# Antibody Fv design against an HTH marR-type domain-containing protein

A glutamate on one helix stood out at the binding site of this HTH marR-type domain-containing protein, because both chains of the starting antibody Fv reached it. All structures and outcomes here were computed, so they are plausible predictions that no experiment has checked.

Target sequence: MTIPRFDELIHPSTRLTLVSTLAAVEWAEFAALRDRLEMSDSALSKQLSTLEEAGYVLSERRSNGRRRTVRVRLTDDGRAAFDGHVAALQAILEAARAPISVDD

Starting design: VH: QVQLQQPGAELVKPGTSMKLSCKASGYTFTRFFMHWVKQRPGQGLEWIGMINPNRGSAKYNENFKSKATLTVDKSSSTAYMQFSSLTSEDSAVYYCVRQDLGPDDDELYGYYWGQGTTLTVSS VL: DIVLTQSPASLAVSLGQRATISCRASESLDLFDINKLHWYQQKPGQPPKLLIFRASNLASGIPVRFSGSGSRTDFTLTINPVEADDVATYYCHQTFEQPRTFGSGTKLEIK

The two are predicted to dock like this:
Amino acid sequence: MTIPRFDELIHPSTRLTLVSTLAAVEWAEFAALRDRLEMSDSALSKQLSTLEEAGYVLSERRSNGRRRTVRVRLTDDGRAAFDGHVAALQAILEAARAPISVDD
Amino acid sequence: QVQLQQPGAELVKPGTSMKLSCKASGYTFTRFFMHWVKQRPGQGLEWIGMINPNRGSAKYNENFKSKATLTVDKSSSTAYMQFSSLTSEDSAVYYCVRQDLGPDDDELYGYYWGQGTTLTVSS
Amino acid sequence: DIVLTQSPASLAVSLGQRATISCRASESLDLFDINKLHWYQQKPGQPPKLLIFRASNLASGIPVRFSGSGSRTDFTLTINPVEADDVATYYCHQTFEQPRTFGSGTKLEIK
């Protein structure tokens, strides 16, 4: 059972979308992420750098590629943080759908 | 105003355990990672590790895994570093350092250092 | 672990002249065109103070006479012109990978 844990780093929509995308695969290429997220190289680089500094993302250089073939993945800590954040969002939605209790 | 309050000095005997504190104020404690850095007298700087105050998860320099445990107390906005069995080699200044994770635009902003605790381990 | 080799270990520079400090990394610090190399200034009895982040970006409140350059493995901190207040030890620091590491320092003096 994932403990709900709202994560301020993952919550902004761009970073949430990026982390969600990474959660769906084992590895993702930089160019594929950039194109899917419709981001500039600079914007994506900043987002990935922030996540890497947090220990949520790991990057790996491809040794044969000269065209900046770098792939990225969520770390175990990043995946746990994402799952906790999703659980926190789900808990918020469940609480909002609960009937307001009216006692007699 | 951001503040990281550390005790100025601690004097302890070898073989004891102790916990250094870093009390944060002026910001949302759980939003920013906390790092710890060791500096021996007249020497350079060593990164000990970092802790995510929101999750309590920590990452360590391998050299410090058996020596230090990083924790936080969210209710008091305080980060701690606990030493196992102190030796004279642990005598140093210890800094807590707030790392700004930034919001959406991700500028590194506000690398903020505490004033440091001078730990002396002497019999 | 990434080793950061600073040179020189000490440097004496006349007021008004240029000081140049080098930092060489044992591995490239480039992550997606962001170089994860930072420069700190430390005066006796004080914590380090951030000067330059990500190789070339001037930190808030730092005078423009400080500048950083370089990429991948070779980085330079430049102080021009040097002032009396710049007497300190300077460290490079990498956040490319854990463990995060520091250079051994460069002590700047006025001659």

Heavy and light chain residues carry the prefixes H: and L:, while target residues have none. Numbering is sequential along each chain. The glutamate, E53, initially met H:Q99 and L:K36 through its side chain and L:R100 through its backbone. Each trial was made on, and compared with, the best design so far, called the working design.

Trial 1. H:K59->L, in CDR-H2, was predicted to diminish binding. The lysine had only grazed D77, and the variant could not be placed reliably on the target. Leucine may have suited this acidic neighbourhood less well than a positive charge.

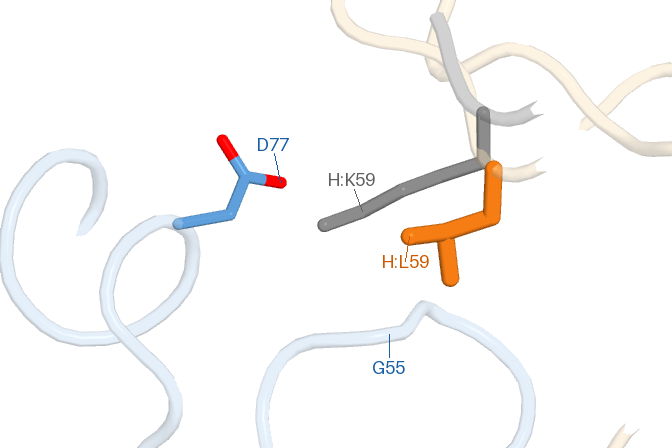
H:K59->L near target G55 and D77, with the old side chain in gray, the new one in orange and target residues in blue. The close-ups each come from a single predicted structure, whose polar contacts are dashed; the text counts only contacts that most of the models share.

Trial 2. H:S57->D + L:F32->Y came out far behind in the prediction, with no dependable binding geometry. The CDR-H2 serine had hydrogen-bonded to D77, which an aspartate would tend to repel. The CDR-L1 phenylalanine had nestled among F30, S45, L48, V70 and V72, a mostly nonpolar pocket that might not accommodate a hydroxyl. Either change could have caused the loss.

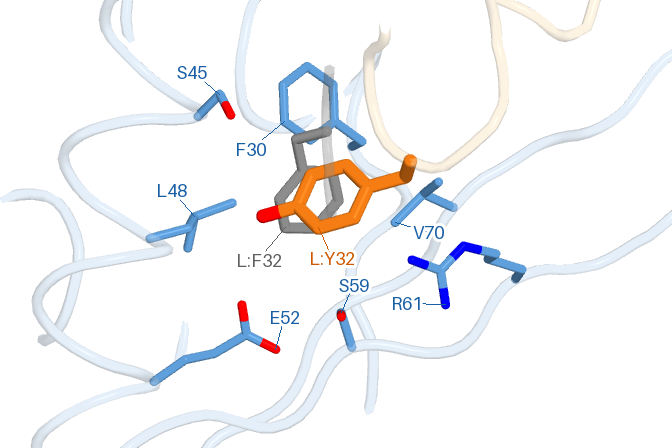
L:F32->Y among target F30, S45, L48, E52, S59, R61 and V70.

Trial 3. H:R55->D + H:S57->E was predicted to be very harmful. In CDR-H2, the arginine had formed a salt bridge with D77 and lain against A80 and A81, while the serine hydrogen-bonded to D77. The variant's placement was uncertain, but swapping these partners for acids probably turned attraction into repulsion.

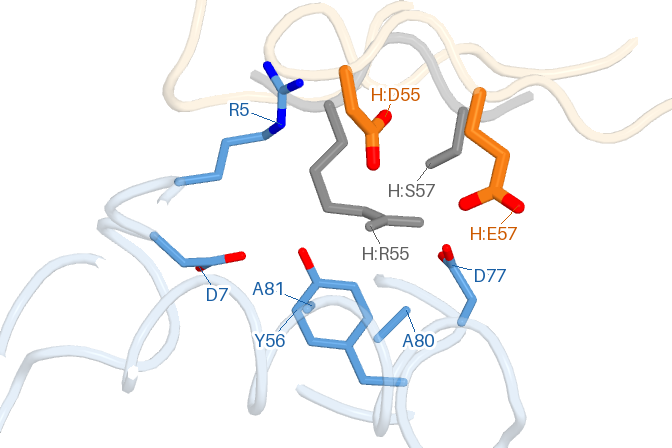
H:R55->D + H:S57->E laid onto the earlier design's pose, near target R5, D7, Y56, D77, A80 and A81.

Trial 4. H:R55->H + H:D106->G was predicted to diminish binding sharply, and no trustworthy complex emerged. Histidine, shorter and mostly neutral, was probably a poor substitute for arginine at D77. Glycine in CDR-H3 removed the carboxylate that had paired with R15 and hydrogen-bonded to Q47. The two effects could not be separated.

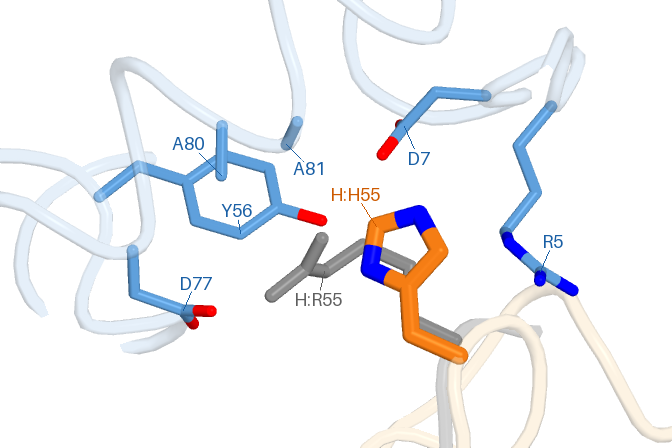
H:R55->H laid onto the earlier design's pose, near target R5, D7, Y56, D77, A80 and A81.

Trial 5. With H:D104->E, in CDR-H3, the design came out behind in the prediction and lacked a settled position on the target. The aspartate had merely brushed Q47, and glutamate kept its charge, so the contacts did not explain the loss.

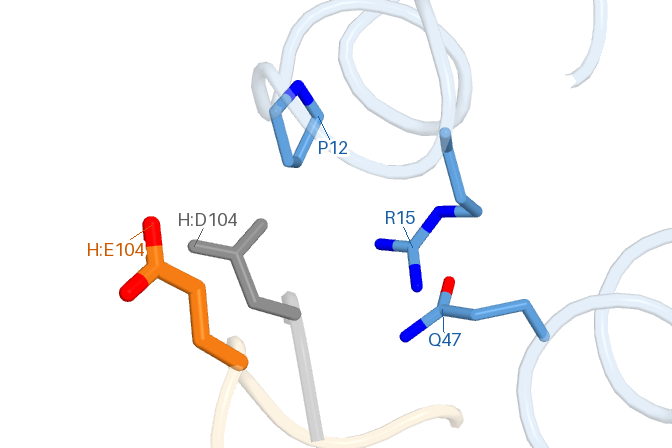
H:D104->E beside target P12, R15 and Q47.

Trial 6. H:L101->V, also in CDR-H3, was predicted to be harmful. The leucine had rested against L9. The variant's contacts could not be established, but the shorter valine may have fallen short of that nonpolar partner.

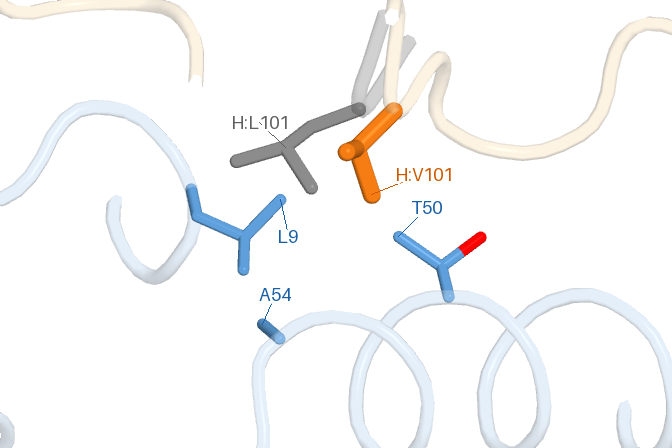
H:L101->V facing target L9, T50 and A54.

Trial 7. H:P103->G + L:A59->K was predicted to boost binding, and the pair entered the working design. The CDR-H3 proline had skimmed R15, and glycine lightly touched K46 and T50 as well. Position L:59, in CDR-L2, had no lasting target contact before or after. Elsewhere, H:L101 reached T50, H:D106 gained a salt bridge with K46 and L:K36 leaned on S49, while packing of L:K36 against E53 and of L:F96 against R61 was lost. Glycine may have let the loop settle closer, but neither change was tested alone.

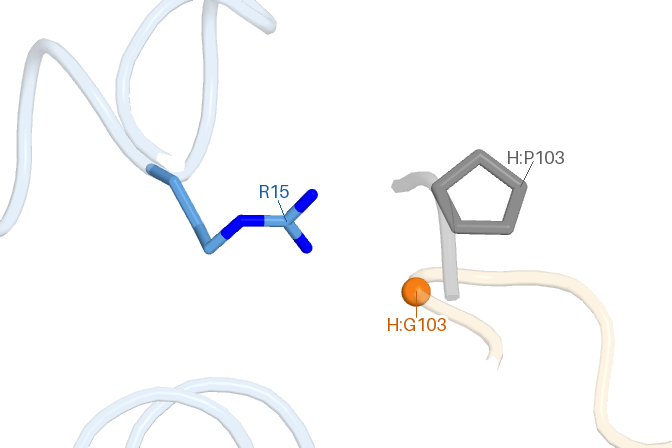
H:P103->G near target R15.

Trial 8. H:L101->F came out ahead in the prediction and was carried forward. The phenylalanine lay against L9, T50, E53 and A54, as the leucine had by then. The gain came even though H:R55 drew near the like-charged R5. Together with the valine result, it suggested that this patch favored a larger nonpolar side chain that filled it more completely.

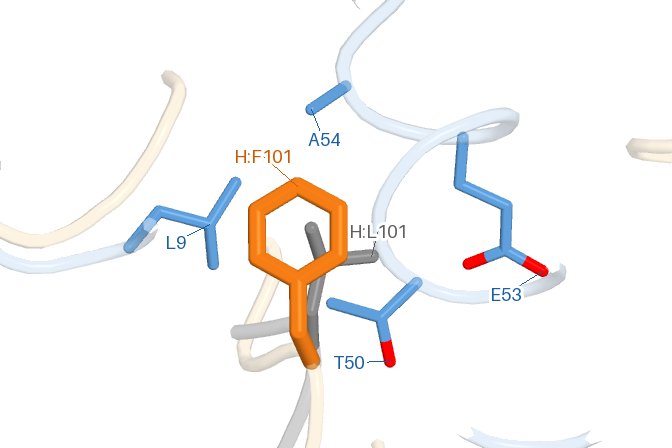
H:L101->F against target L9, T50, E53 and A54.

Trial 9. A large drop in binding was predicted for H:N52->H, in CDR-H2. The asparagine had hydrogen-bonded to Y56, and the variant found no convincing fit. Histidine can also form hydrogen bonds, but its bulkier ring may not have matched the spacing needed here.

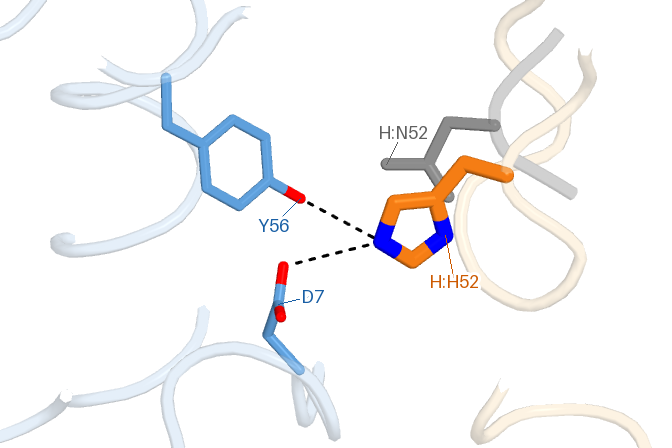
H:N52->H beside target D7 and Y56.

Trial 10. H:A58->T was predicted to be harmless but brought no gain, so it was not kept. Neither side chain at this CDR-H2 position stayed in contact with the target, which was consistent with the neutral result.

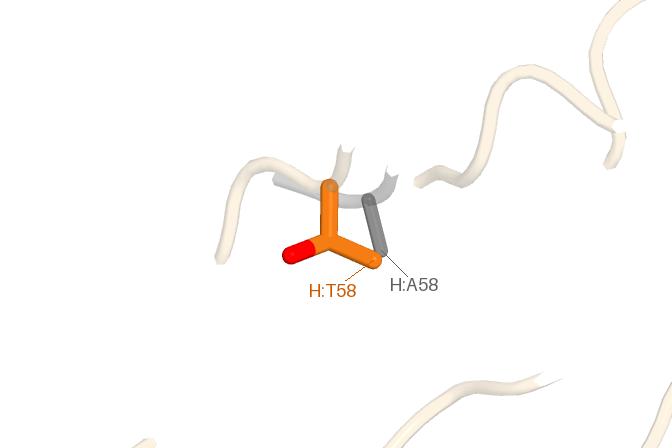
H:A58->T, with no target residue close enough to be drawn.

Trial 11. The prediction put H:S57->P behind the working design. The serine by then only grazed D77, as did the proline. However, H:R55 lost its salt bridge with D77, and H:K59 formed one instead. Proline's rigid backbone may have reshaped CDR-H2. Neither the new pairing nor the separation of H:R55 from R5 appeared to compensate.

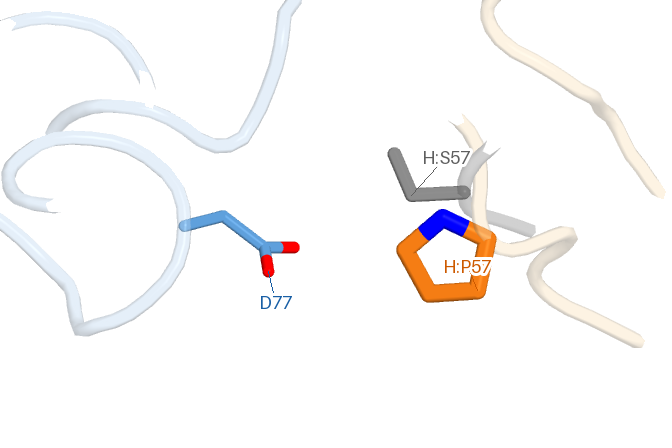
H:S57->P next to target D77.

Trial 12. H:F33->M, in CDR-H1, left predicted binding about the same and was not adopted. The phenylalanine had covered A54 and Y56, whereas methionine reached only A54. L:F32 also picked up a contact with S59. A flexible nonpolar side chain seemed adequate here.

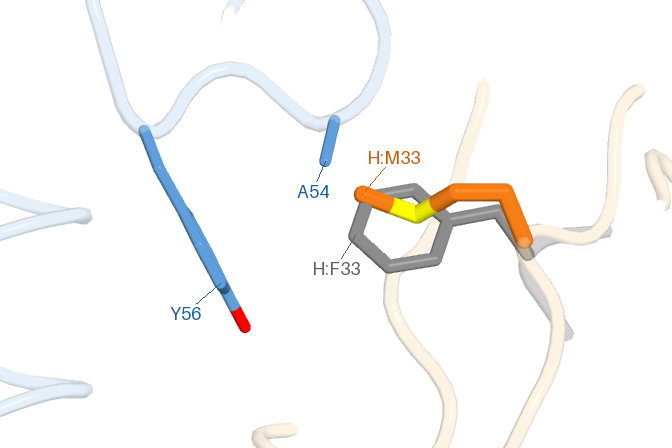
H:F33->M beside target A54 and Y56.

Trial 13. H:Y109->I, in CDR-H3, was predicted to diminish binding greatly. The tyrosine had hydrogen-bonded to E53, while isoleucine made no persistent target contact. The hydrogen bond from L:K36 to S49 also disappeared. The tyrosine's reach and hydroxyl probably helped organize the polar contacts around E53.

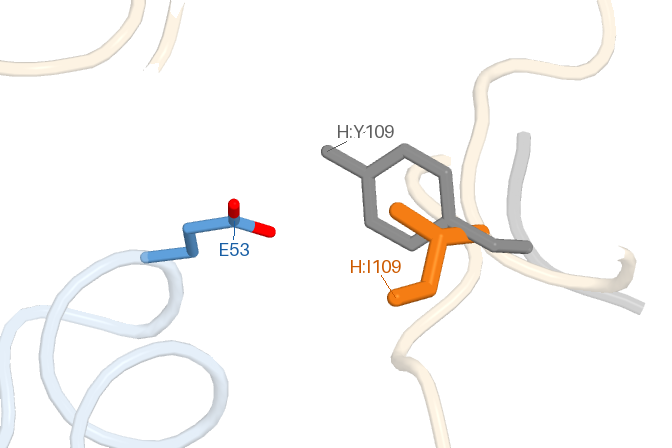
H:Y109->I near target E53.

Trial 14. H:Y109->R + H:Y111->W came out far behind in the prediction, without a credible bound arrangement. The change at H:109 again removed the hydroxyl that bonded to E53, and H:Y111, also in CDR-H3, had only skirted that glutamate. Arginine could in principle pair with E53, but its shape may have fitted poorly, or the tryptophan may have crowded the loop.

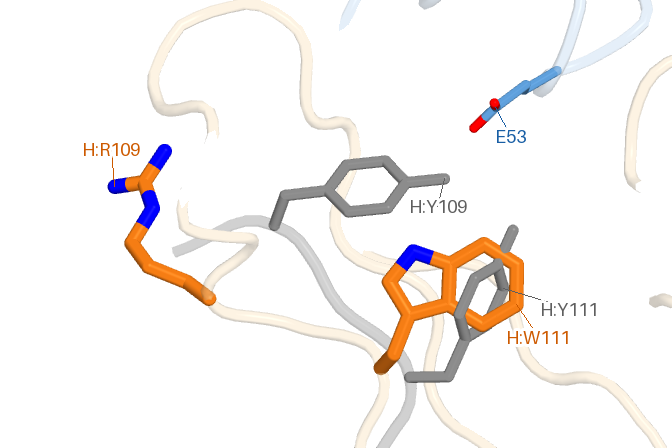
H:Y109->R + H:Y111->W laid onto the earlier design's pose, near target E53.

Trial 15. L:Q98->F, in CDR-L3, was predicted to be helpful and joined the working design. The glutamine had made no stable target contact, whereas the ring settled against G55, and L:R100 gained a salt bridge with E52. H:R55 moved away from R5, and packing of L:I34 against K46 and of L:K36 against S49 was lost. Because glycine has no side chain, G55 probably offered exposed backbone for a flat ring to cover.

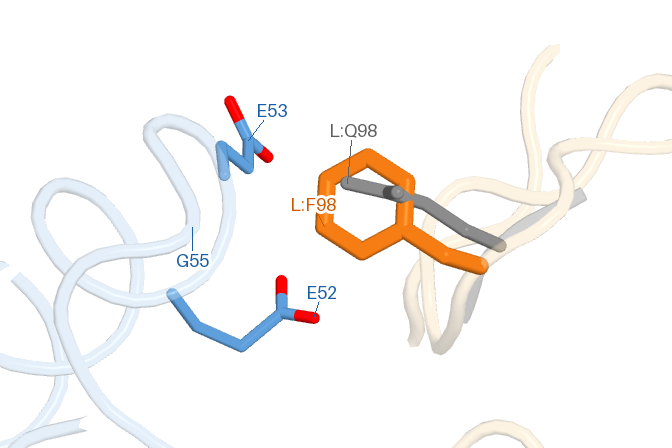
L:Q98->F near target E52, E53 and G55.

Trial 16. H:F33->Y + L:F98->Q was predicted to be very harmful. The tyrosine kept A54, traded Y56 for G55 and hydrogen-bonded to D77, while the restored glutamine lost touch with G55. L:R100 lost its bonds to E52 and E53, L:K36 no longer lay against E53, and L:R72 approached the like-charged R68. Undoing the previous gain probably explained part of the drop. The hydroxyl may also have shifted the interface, though it was not tested alone.

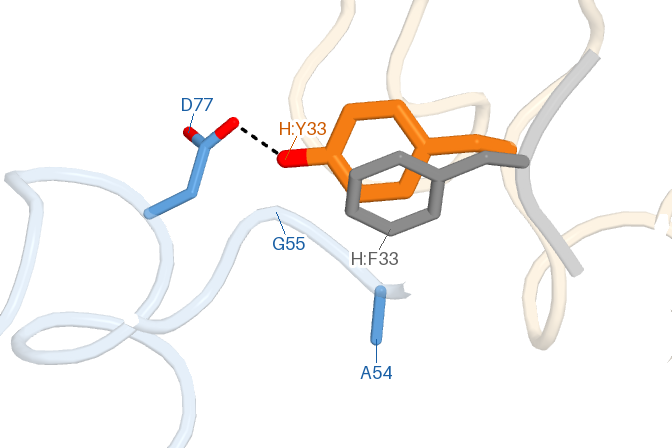
H:F33->Y near target A54, G55 and D77, with the old binder laid onto the new pose.

The best design overall came from trial 15 and carried H:L101->F + H:P103->G + L:A59->K + L:Q98->F. It came out far ahead of the start in the prediction, with a confidently modelled interface.

Final design: VH: QVQLQQPGAELVKPGTSMKLSCKASGYTFTRFFMHWVKQRPGQGLEWIGMINPNRGSAKYNENFKSKATLTVDKSSSTAYMQFSSLTSEDSAVYYCVRQDFGGDDDELYGYYWGQGTTLTVSS VL: DIVLTQSPASLAVSLGQRATISCRASESLDLFDINKLHWYQQKPGQPPKLLIFRASNLKSGIPVRFSGSGSRTDFTLTINPVEADDVATYYCHQTFEFPRTFGSGTKLEIK

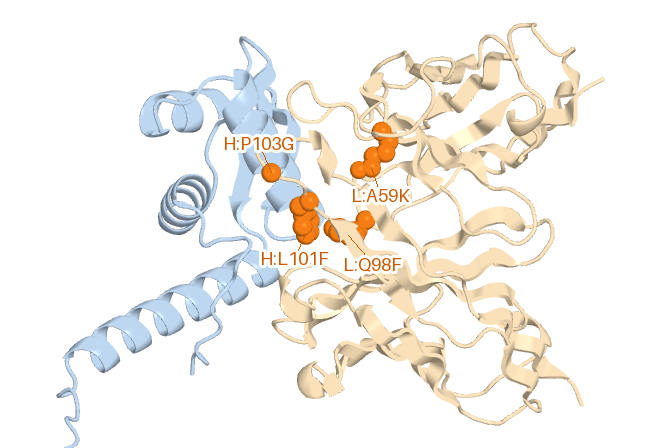
The final complex, with the target in pale blue, the binder in pale orange and side chains that differ from the start as orange spheres.

The predictions favored a binder that surrounded E52 and E53 with hydrogen-bond donors and positive charges, supplied by H:Y109, H:Q99, L:K36 and L:R100. They also favored phenylalanine at H:101, over L9, T50 and A54, and at L:98, over G55. H:33 accepted either phenylalanine or methionine, and Y56 was better served by asparagine than histidine at H:52. Other positions worth keeping, though never changed alone, were L:F32 in the pocket of F30, L48, V70 and V72, H:R55 opposite D77, and H:D106 opposite K46. Glycine at H:103 was favored in company with lysine at L:59.

The predictions argued against acids facing D77, proline at H:57, leucine at H:59, a smaller side chain at H:101, a longer acid at H:104 and loss of the tyrosine at H:109. Adding a hydroxyl at L:32 or H:33 also looked risky, although that evidence came only from paired changes.